A protein surface that mixes charged side chains, nonpolar patches and exposed loop backbone poses a problem in matching. A partner must cover the nonpolar groups while repaying every polar group it buries for the water that group loses. The site considered here, on a DUF6950 domain-containing protein from Burkholderiales, is such a surface, and the partner is an 87-residue minibinder.

The target sequence is: MNLQRLPDWPDRLARLIAARLTHPFMWGVHDCALWAADVVEALTGVDIAAGVRGTYSTALQAERVLRVHGGLKGLGDDTLGQPIHPLESRVGDVGLVMSGGREVCAVCNGDHWLAPAADGLAALDLFAATTAWRVGS

The starting binder is: MKQETFILSESGMKVLLDSIPKYIKEGKITDADGNPLTADEVTVDPDDPRVITFTTDDDKRYVLRIFIENKLGSDDKIVTLNLYNIN

The two are predicted to dock like this:
């Protein structure tokens, strides 16, 4: 599938970030995988999480879903294709970022990686990404 | 990694940013050791023009990331260029 960014993607991304700025992390609603998928949908109009959205609501259920896909990396590879070097990431690209000893999905805003946390979107170190995928050709 | 920081007016910043691809082609951008980096082709990302990539004649791949901040109490910009070799 060739993802292409919509002409108004910068405004769509800005509105989504603003809407989620203080939204707490919630499995099956606003977690790191669904956050990344929601951003991809805002940029491209395509919901890459359509196959898993609504199928889980707990950490244990999410783990089972991820295991089927080979973890977050496997899910990212399956839905976004071949990774790029994390330093080549641009605004709106998806990455896996080390936070607290584990990888989480996050979205690049140019300066940081944004991911859901207990108090809203957290800004993670740009250089902490271990994997990145280009969103849109 | 090589980092350079400039304090520029908004017009000075625009001139700098517009000139970066030319500077790379002319060997005016150097690595951390001061060696000129020269590339025939320079890619400015169409969706994020603050990410610039190029490959030098000796097949080293570089990413130049540009960060822009407003200087406190001024109309000036703080422009930071971070140069990374990624291979």
């Amino acid at each position: 599938m060739n993802l292409q960014r919509l002409p108004d993607w910068p405004d769509r991304l800005a509105r989504l970030i603003a809407a989620r700025l203080t939204h707490p992390f919630m499995w099956g609603v606003h977690d790191c995988a669904l956050w990344a998928a929601d951003v991809v949908e805002a940029l491209t109009g395509v919901d890459i999480a359509a196959g898993v959205r609504g199928t889980y609501s707990t950490a244990l259920q999410a783990e089972r879903v991820l295991r089927v896909h080979g973890g977050l990396k496997g899910l990212g590879d399956d839905t976004l294709g071949q990774p790029i070097h994390p330093l080549e990431s641009r605004v709106g690209d998806v990455g896996l970022v080390m936070s607290g000893g584990r990888e989480v999905c996050a979205v690049c805003n140019g300066d940081h990686w944004l991911a859901p946390a207990a108090d809203g979107l957290a800004a993670l170190d740009l250089f902490a990404a271990t994997t990145a995928w280009r969103v849109g050709s | 990694m090589k980092q350079e920081t400039f304090i520029l007016s908004e017009s000075g910043m625009k001139v700098l940013l517009d000139s970066i691809p030319k500077y790379i082609k002319e060997g005016k951008i150097t690595d951390a050791d001061g060696n000129p980096l020269t590339a025939d082709e320079v890619t400015v990302d169409p969706d994020d023009p603050r990410v610039i990539t190029f490959t030098t004649d000796d097949d080293k791949r570089y990413v130049l990331r540009i960060f822009i901040e407003n200087k406190l109490g001024s109309d000036d910009k703080i422009v930071t260029l971070n140069l990374y070799n990624i291979n």

All structures and all effects on binding described here are computed, and none is measured. Each round mutates the parent sequence, meaning the best binder so far. At the outset, a binder loop carrying Asp45, Asp47 and Asp48 meets target Arg90, while two binder strands and the chain's tail face the target around Leu87, Glu88 and Leu126.

The first round changes Val63 to Met and Arg65 to Leu in the binder's third strand. Val63 grazes target Leu87 and Glu88. Arg65 hydrogen-bonds to the backbone of target Leu87, Ser89 and Gly110 and rests against Leu126. The prediction is a large regression from the parent sequence, which is retained. The variant has no reliable placement on the target. A leucine side chain cannot donate hydrogen bonds, a likely cause, though the methionine may contribute.

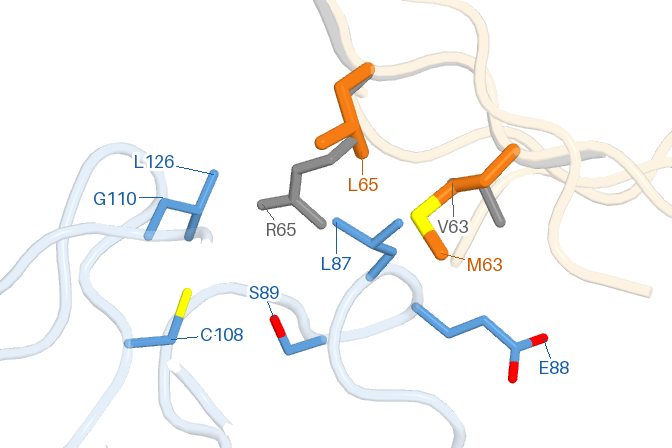
Arg65 to Leu and Val63 to Met are overlaid on the parent's pose near target Leu87, Ser89 and Gly110, with old side chains gray, new ones orange and target residues blue. In every panel, a dashed line is a polar contact in that particular model; the description keeps to bonds found in a majority of the models.

The second round changes Asp48 to Ile and Ile86 to Val. Asp48 lies against target Arg90 and hydrogen-bonds to the Val91 backbone, while Ile86 covers target His85, Leu87 and Glu88. The modelled interface is about as stable as before, and neither mutation is kept. Ile48 only brushes target Val91, and Val86 keeps target His85 and Leu87. Binder Val63 now meets target Glu88, but binder Asp45 loses its salt bridge to target Arg134 and binder Phe67 leaves target Leu126. These shifts may offset one another or simply matter little.

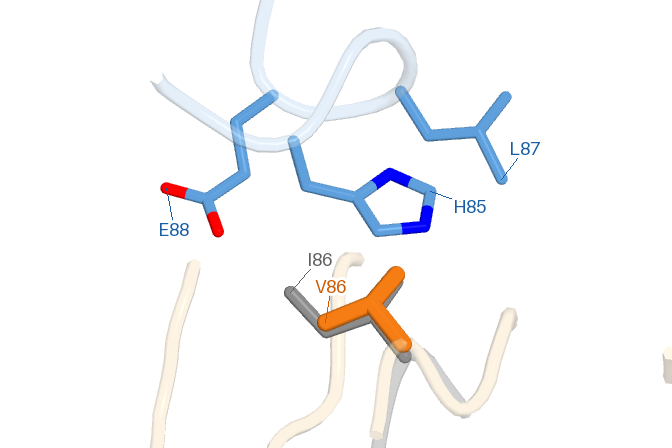
Ile86 to Val is shown beside target His85, Leu87 and Glu88.

The third round changes Thr43 to Asp, at a loop position without lasting target contact, and Asp48 to Ser, beside target Arg90 and Val91. With both introduced, the complex is predicted to be tighter, and the variant becomes the parent. Ser48 still rests on target Arg90 but lacks the backbone hydrogen bond. The salt bridges from binder Asp45 to target Arg134 and from binder Asp47 to target Arg90 also disappear. These losses do not explain the gain, and neither mutation can be credited alone.

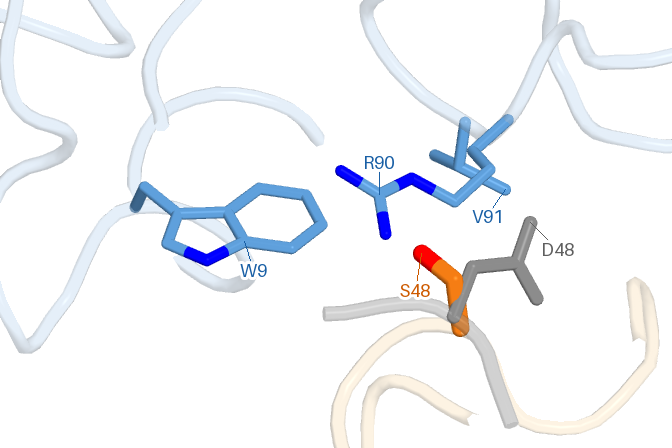
Asp48 to Ser is shown with target Trp9, Arg90 and Val91.

The fourth round changes Arg50 to Met and Val51 to Arg. Arg50 is a loop residue with no persistent contact, and Val51, in the second strand, sits against target Arg90. The computed result is a severe regression, so the parent stands. No dependable bound arrangement emerges. Repulsion between the new arginine and target Arg90 is one possible cause, as is crowding by the larger side chain.

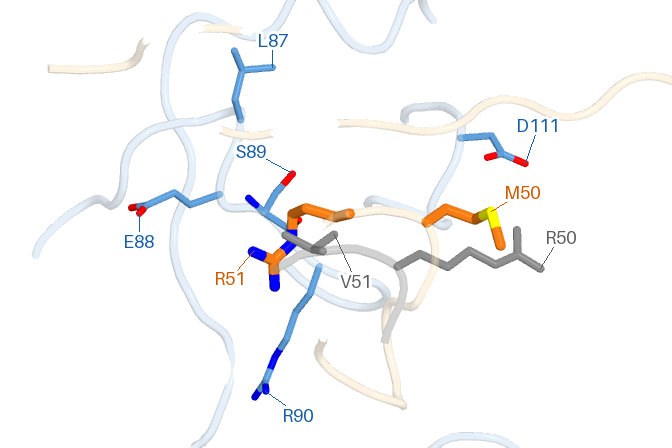
Val51 to Arg and Arg50 to Met are shown near target Glu88, Arg90 and Asp111.

The fifth round changes Val15 to Ala in the first helix, where the valine has no regular contact with the target. The interface is expected to be about as stable as before, and valine stays. Trimming a side chain this far from the site apparently matters little.

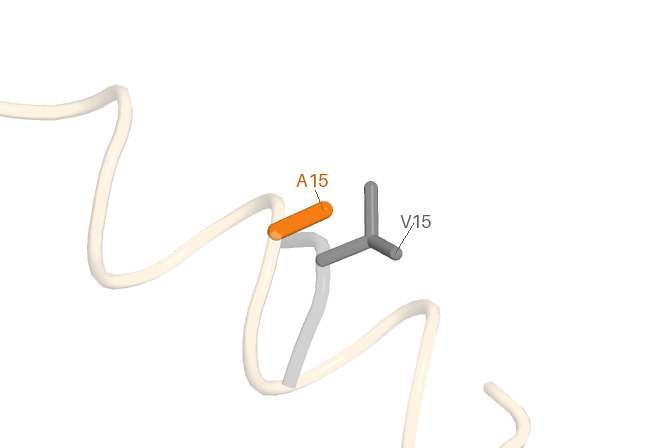
Val15 to Ala is shown, with no target residue close enough to draw.

The sixth round changes Val51 to Ile and Phe67 to Lys. The valine touches target Arg90, and the phenylalanine, in the third strand, touches target Leu126. With these mutations the predicted complex is much weaker, and both are dropped. Ile51 still meets target Arg90, but Lys67 merely skims target Asp111. Removing an aromatic ring from a leucine plausibly costs hydrophobic contact, although the extra bulk at position 51 could also be responsible.

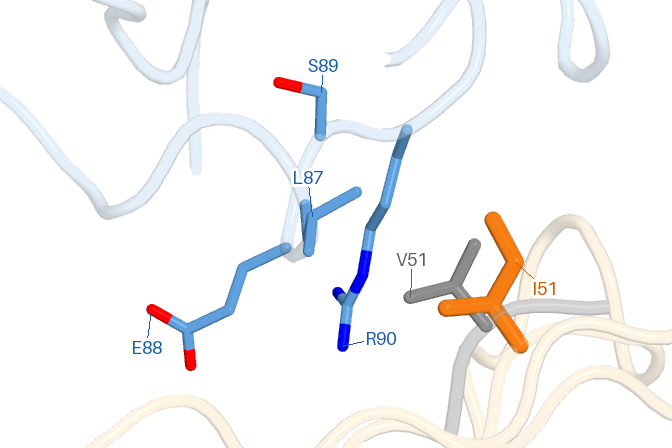
Val51 to Ile is shown beside target Leu87, Glu88, Ser89 and Arg90.

The seventh round changes Gly12 to Asp, at another first-helix position that does not engage the target. The prediction is essentially no change from the parent sequence, which is kept. The aspartate finds no partner on the target, so its charge is probably too remote to matter.

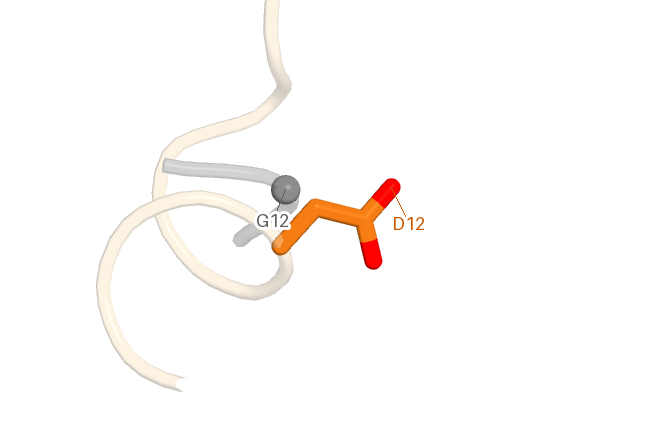
Gly12 to Asp is shown, with no target residue within drawing range.

The eighth round changes Ser48 to Gln and Arg65 to Ser. Ser48 leans on target Arg90, while Arg65 bonds to the target backbone and touches Leu126. The interface is predicted to be far less stable, and the parent remains. As in the first round, the binder cannot be placed with confidence. Serine can donate a hydrogen bond, but it is probably too short to span the backbone groups that arginine reaches. The glutamine's share is unknown.

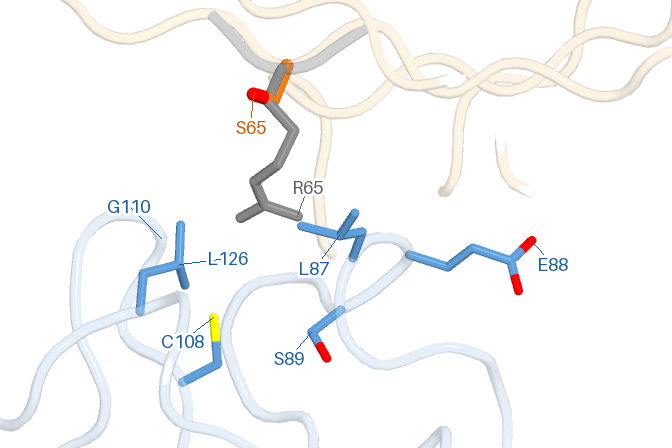
Arg65 to Ser is overlaid on the parent's pose near target Leu87, Ser89, Gly110 and Leu126.

The ninth round changes only Ile86 to Ser, where the binder's tail covers target His85, Leu87 and Glu88. With serine introduced, the modelled complex is much weaker, so isoleucine stays. Ser86 keeps target His85 and Glu88 and even hydrogen-bonds to the latter, which binder Thr53 now also touches. Contact between position 86 and target Leu87 is lost, however. The likely lesson is that a new hydrogen bond, formed in competition with water, need not repay lost nonpolar packing.

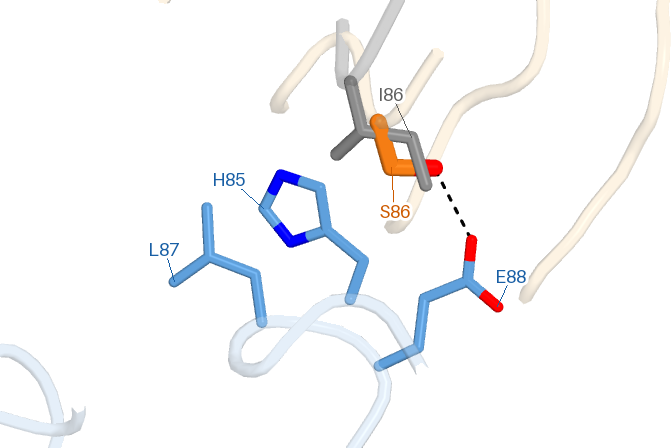
Ile86 to Ser is shown with target His85, Leu87 and Glu88.

The tenth round changes Thr53 to Ser in the second strand, where threonine lightly touches target Glu88. This is a predicted improvement on the parent sequence and is carried forward. Ser53 touches the glutamate just as lightly, but binder Val51 now packs against it. Removing a methyl group may let the strand settle closer, so that the benefit appears at a neighboring residue.

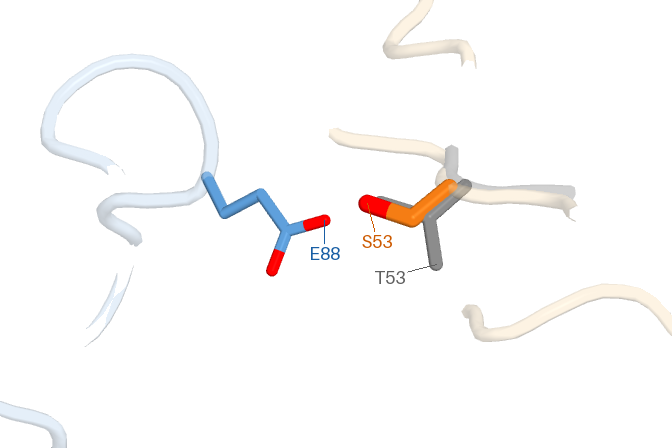
Thr53 to Ser is shown beside target Glu88.

The eleventh round changes Val51 to Ile and Ile86 to Leu. Val51 lies against target Glu88 and Arg90, and Ile86 against target His85, Leu87 and Glu88. The computed interface is far less stable, and the parent is retained. Leu86 keeps the same partners, whereas Ile51 loses target Glu88. Both variants carrying Ile51 fare badly, which suggests limited room there, but neither isolates it, and leucine's different branching may also count.

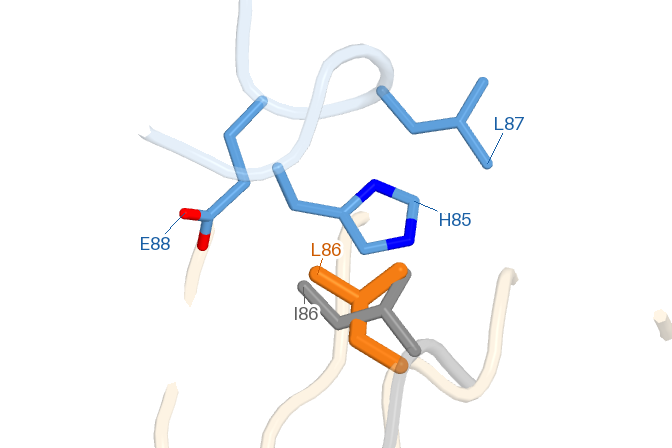
Ile86 to Leu is shown against target His85, Leu87 and Glu88.

The twelfth round changes Leu17 to Ile and Val44 to Tyr. Leu17, in the first helix, has no lasting target contact, and the loop residue Val44 grazes target Arg90. With the pair introduced, the complex is predicted to be tighter, and both enter the parent. Ile17 remains uninvolved and Tyr44 still only grazes the arginine, while binder Asp47 leaves target Trp9 and binder Ser48 leaves target Arg90. The contacts offer no clear reason for the gain.

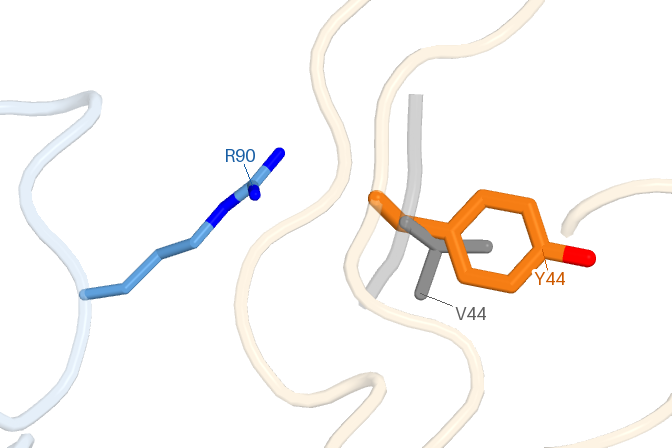
Val44 to Tyr is shown near target Arg90.

The thirteenth round changes Asp47 to Met in the loop and Glu69 to Lys in the third strand. Neither acidic residue has a steady partner on the target at this stage. The result is a computed improvement on the parent sequence, and both mutations are adopted. Met47 lies against target Trp9 and Pro10, binder Asp43 gains a backbone hydrogen bond to target Arg90, and Lys69 makes no lasting contact. A flexible, nonpolar methionine suits those two rings and is the likelier contributor, though the charge reversal at position 69 is not tested separately.

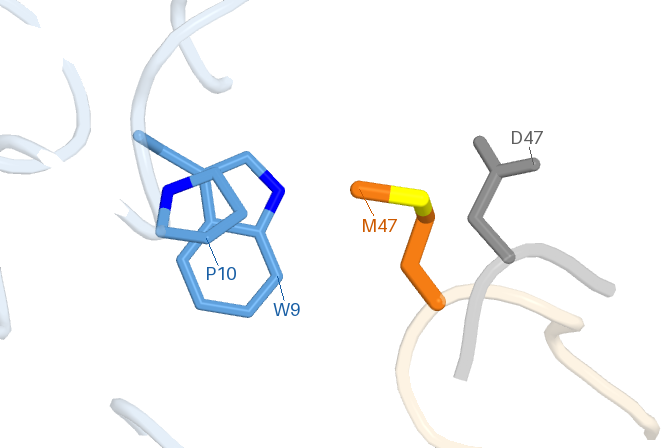
Asp47 to Met is shown with target Trp9 and Pro10.

The fourteenth round changes Pro21 to Leu and Ser53 to Thr. The proline, in the first helix, does not engage the target, and the serine brushes target Glu88. The modelled interface is less stable, so the parent stands. Leu21 gains no contact and Thr53 still brushes the glutamate, but binder Val51 no longer packs against it. This mirrors the tenth round and supports the idea that the methyl group hinders close approach, although replacing proline may have its own effect.

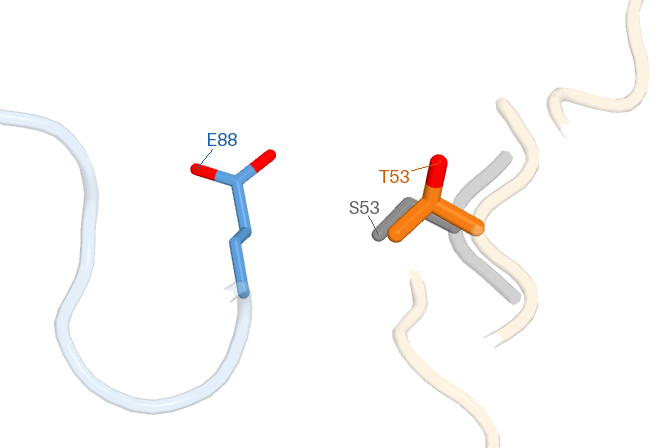
Ser53 to Thr is shown next to target Glu88.

The fifteenth round changes Arg65 to Val, at the position that bonds to the backbone of target Leu87, Ser89 and Gly110 and touches Leu126. With valine introduced, the predicted complex is far weaker, and arginine is kept. Again no trustworthy bound structure results, and here no second mutation clouds the cause. Valine suits a strand, so the loss probably reflects arginine's reach and hydrogen-bond donors, a combination that leucine and serine also lack.

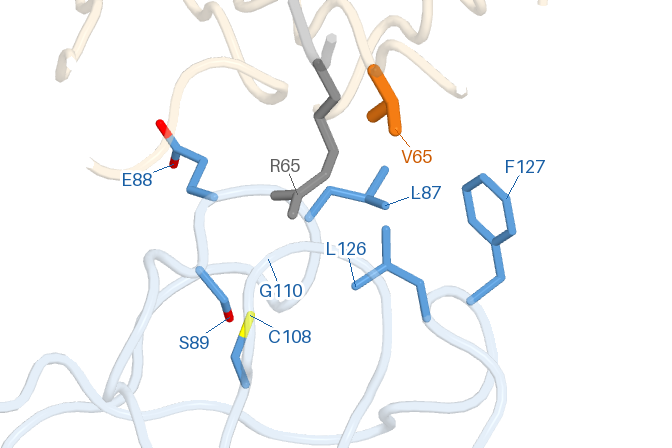
Arg65 to Val is overlaid on the parent's pose near target Leu87, Ser89, Gly110, Leu126 and Phe127.

The sixteenth round changes Asp43 to Lys and Arg61 to Lys. Asp43 makes a backbone hydrogen bond to target Arg90, and Arg61, in the third strand, forms a salt bridge with target Glu88. The prediction is a regression from the parent sequence, and neither mutation is kept. Lys43 only skims target Arg90, and Lys61 has no stable contact. Like charges may repel at the first position, and lysine may be too short to hold the bridge at the second, but the effects cannot be separated.

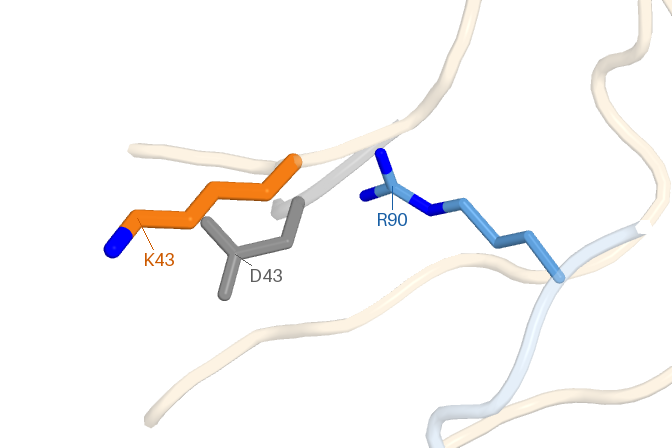
Asp43 to Lys is shown beside target Arg90.

The best design is therefore the one from the thirteenth round, predicted to bind far better than the start and modelled with a confident interface. It carries Leu17 to Ile, Thr43 to Asp, Val44 to Tyr, Asp47 to Met, Asp48 to Ser, Thr53 to Ser and Glu69 to Lys.

Its sequence is: MKQETFILSESGMKVLIDSIPKYIKEGKITDADGNPLTADEVDYDPMSPRVISFTTDDDKRYVLRIFIKNKLGSDDKIVTLNLYNIN

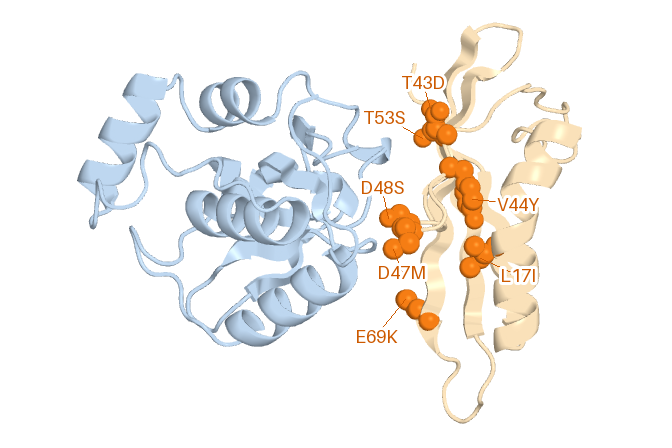
The whole final complex is shown with the target pale blue, the binder pale orange and the side chains that differ from the start as orange spheres.

Against this target, the predictions most clearly favor arginine at binder position 65, bonding to the backbone of target Leu87, Ser89 and Gly110, and a branched nonpolar residue at position 86 to cover target Leu87, with isoleucine retained and valine apparently tolerated. Around target Glu88 they favor serine at 53 and, on evidence from paired mutations, valine at 51 and arginine at 61. Nonpolar contacts complete the modelled interface: binder Met47 on target Trp9 and Pro10, binder Phe67 on target Leu126, and the untested binder Tyr84 on target Leu87 and Phe127. Target Arg90 is met by binder Asp43, Ser48 and Val51, and does not appear to need the original salt bridges.

The predictions disfavor shortening binder Arg65 or placing a small polar residue at 86. With less certainty, they also disfavor enlarging binder Val51, replacing the ring at 67 with lysine, and adding positive charge beside target Arg90.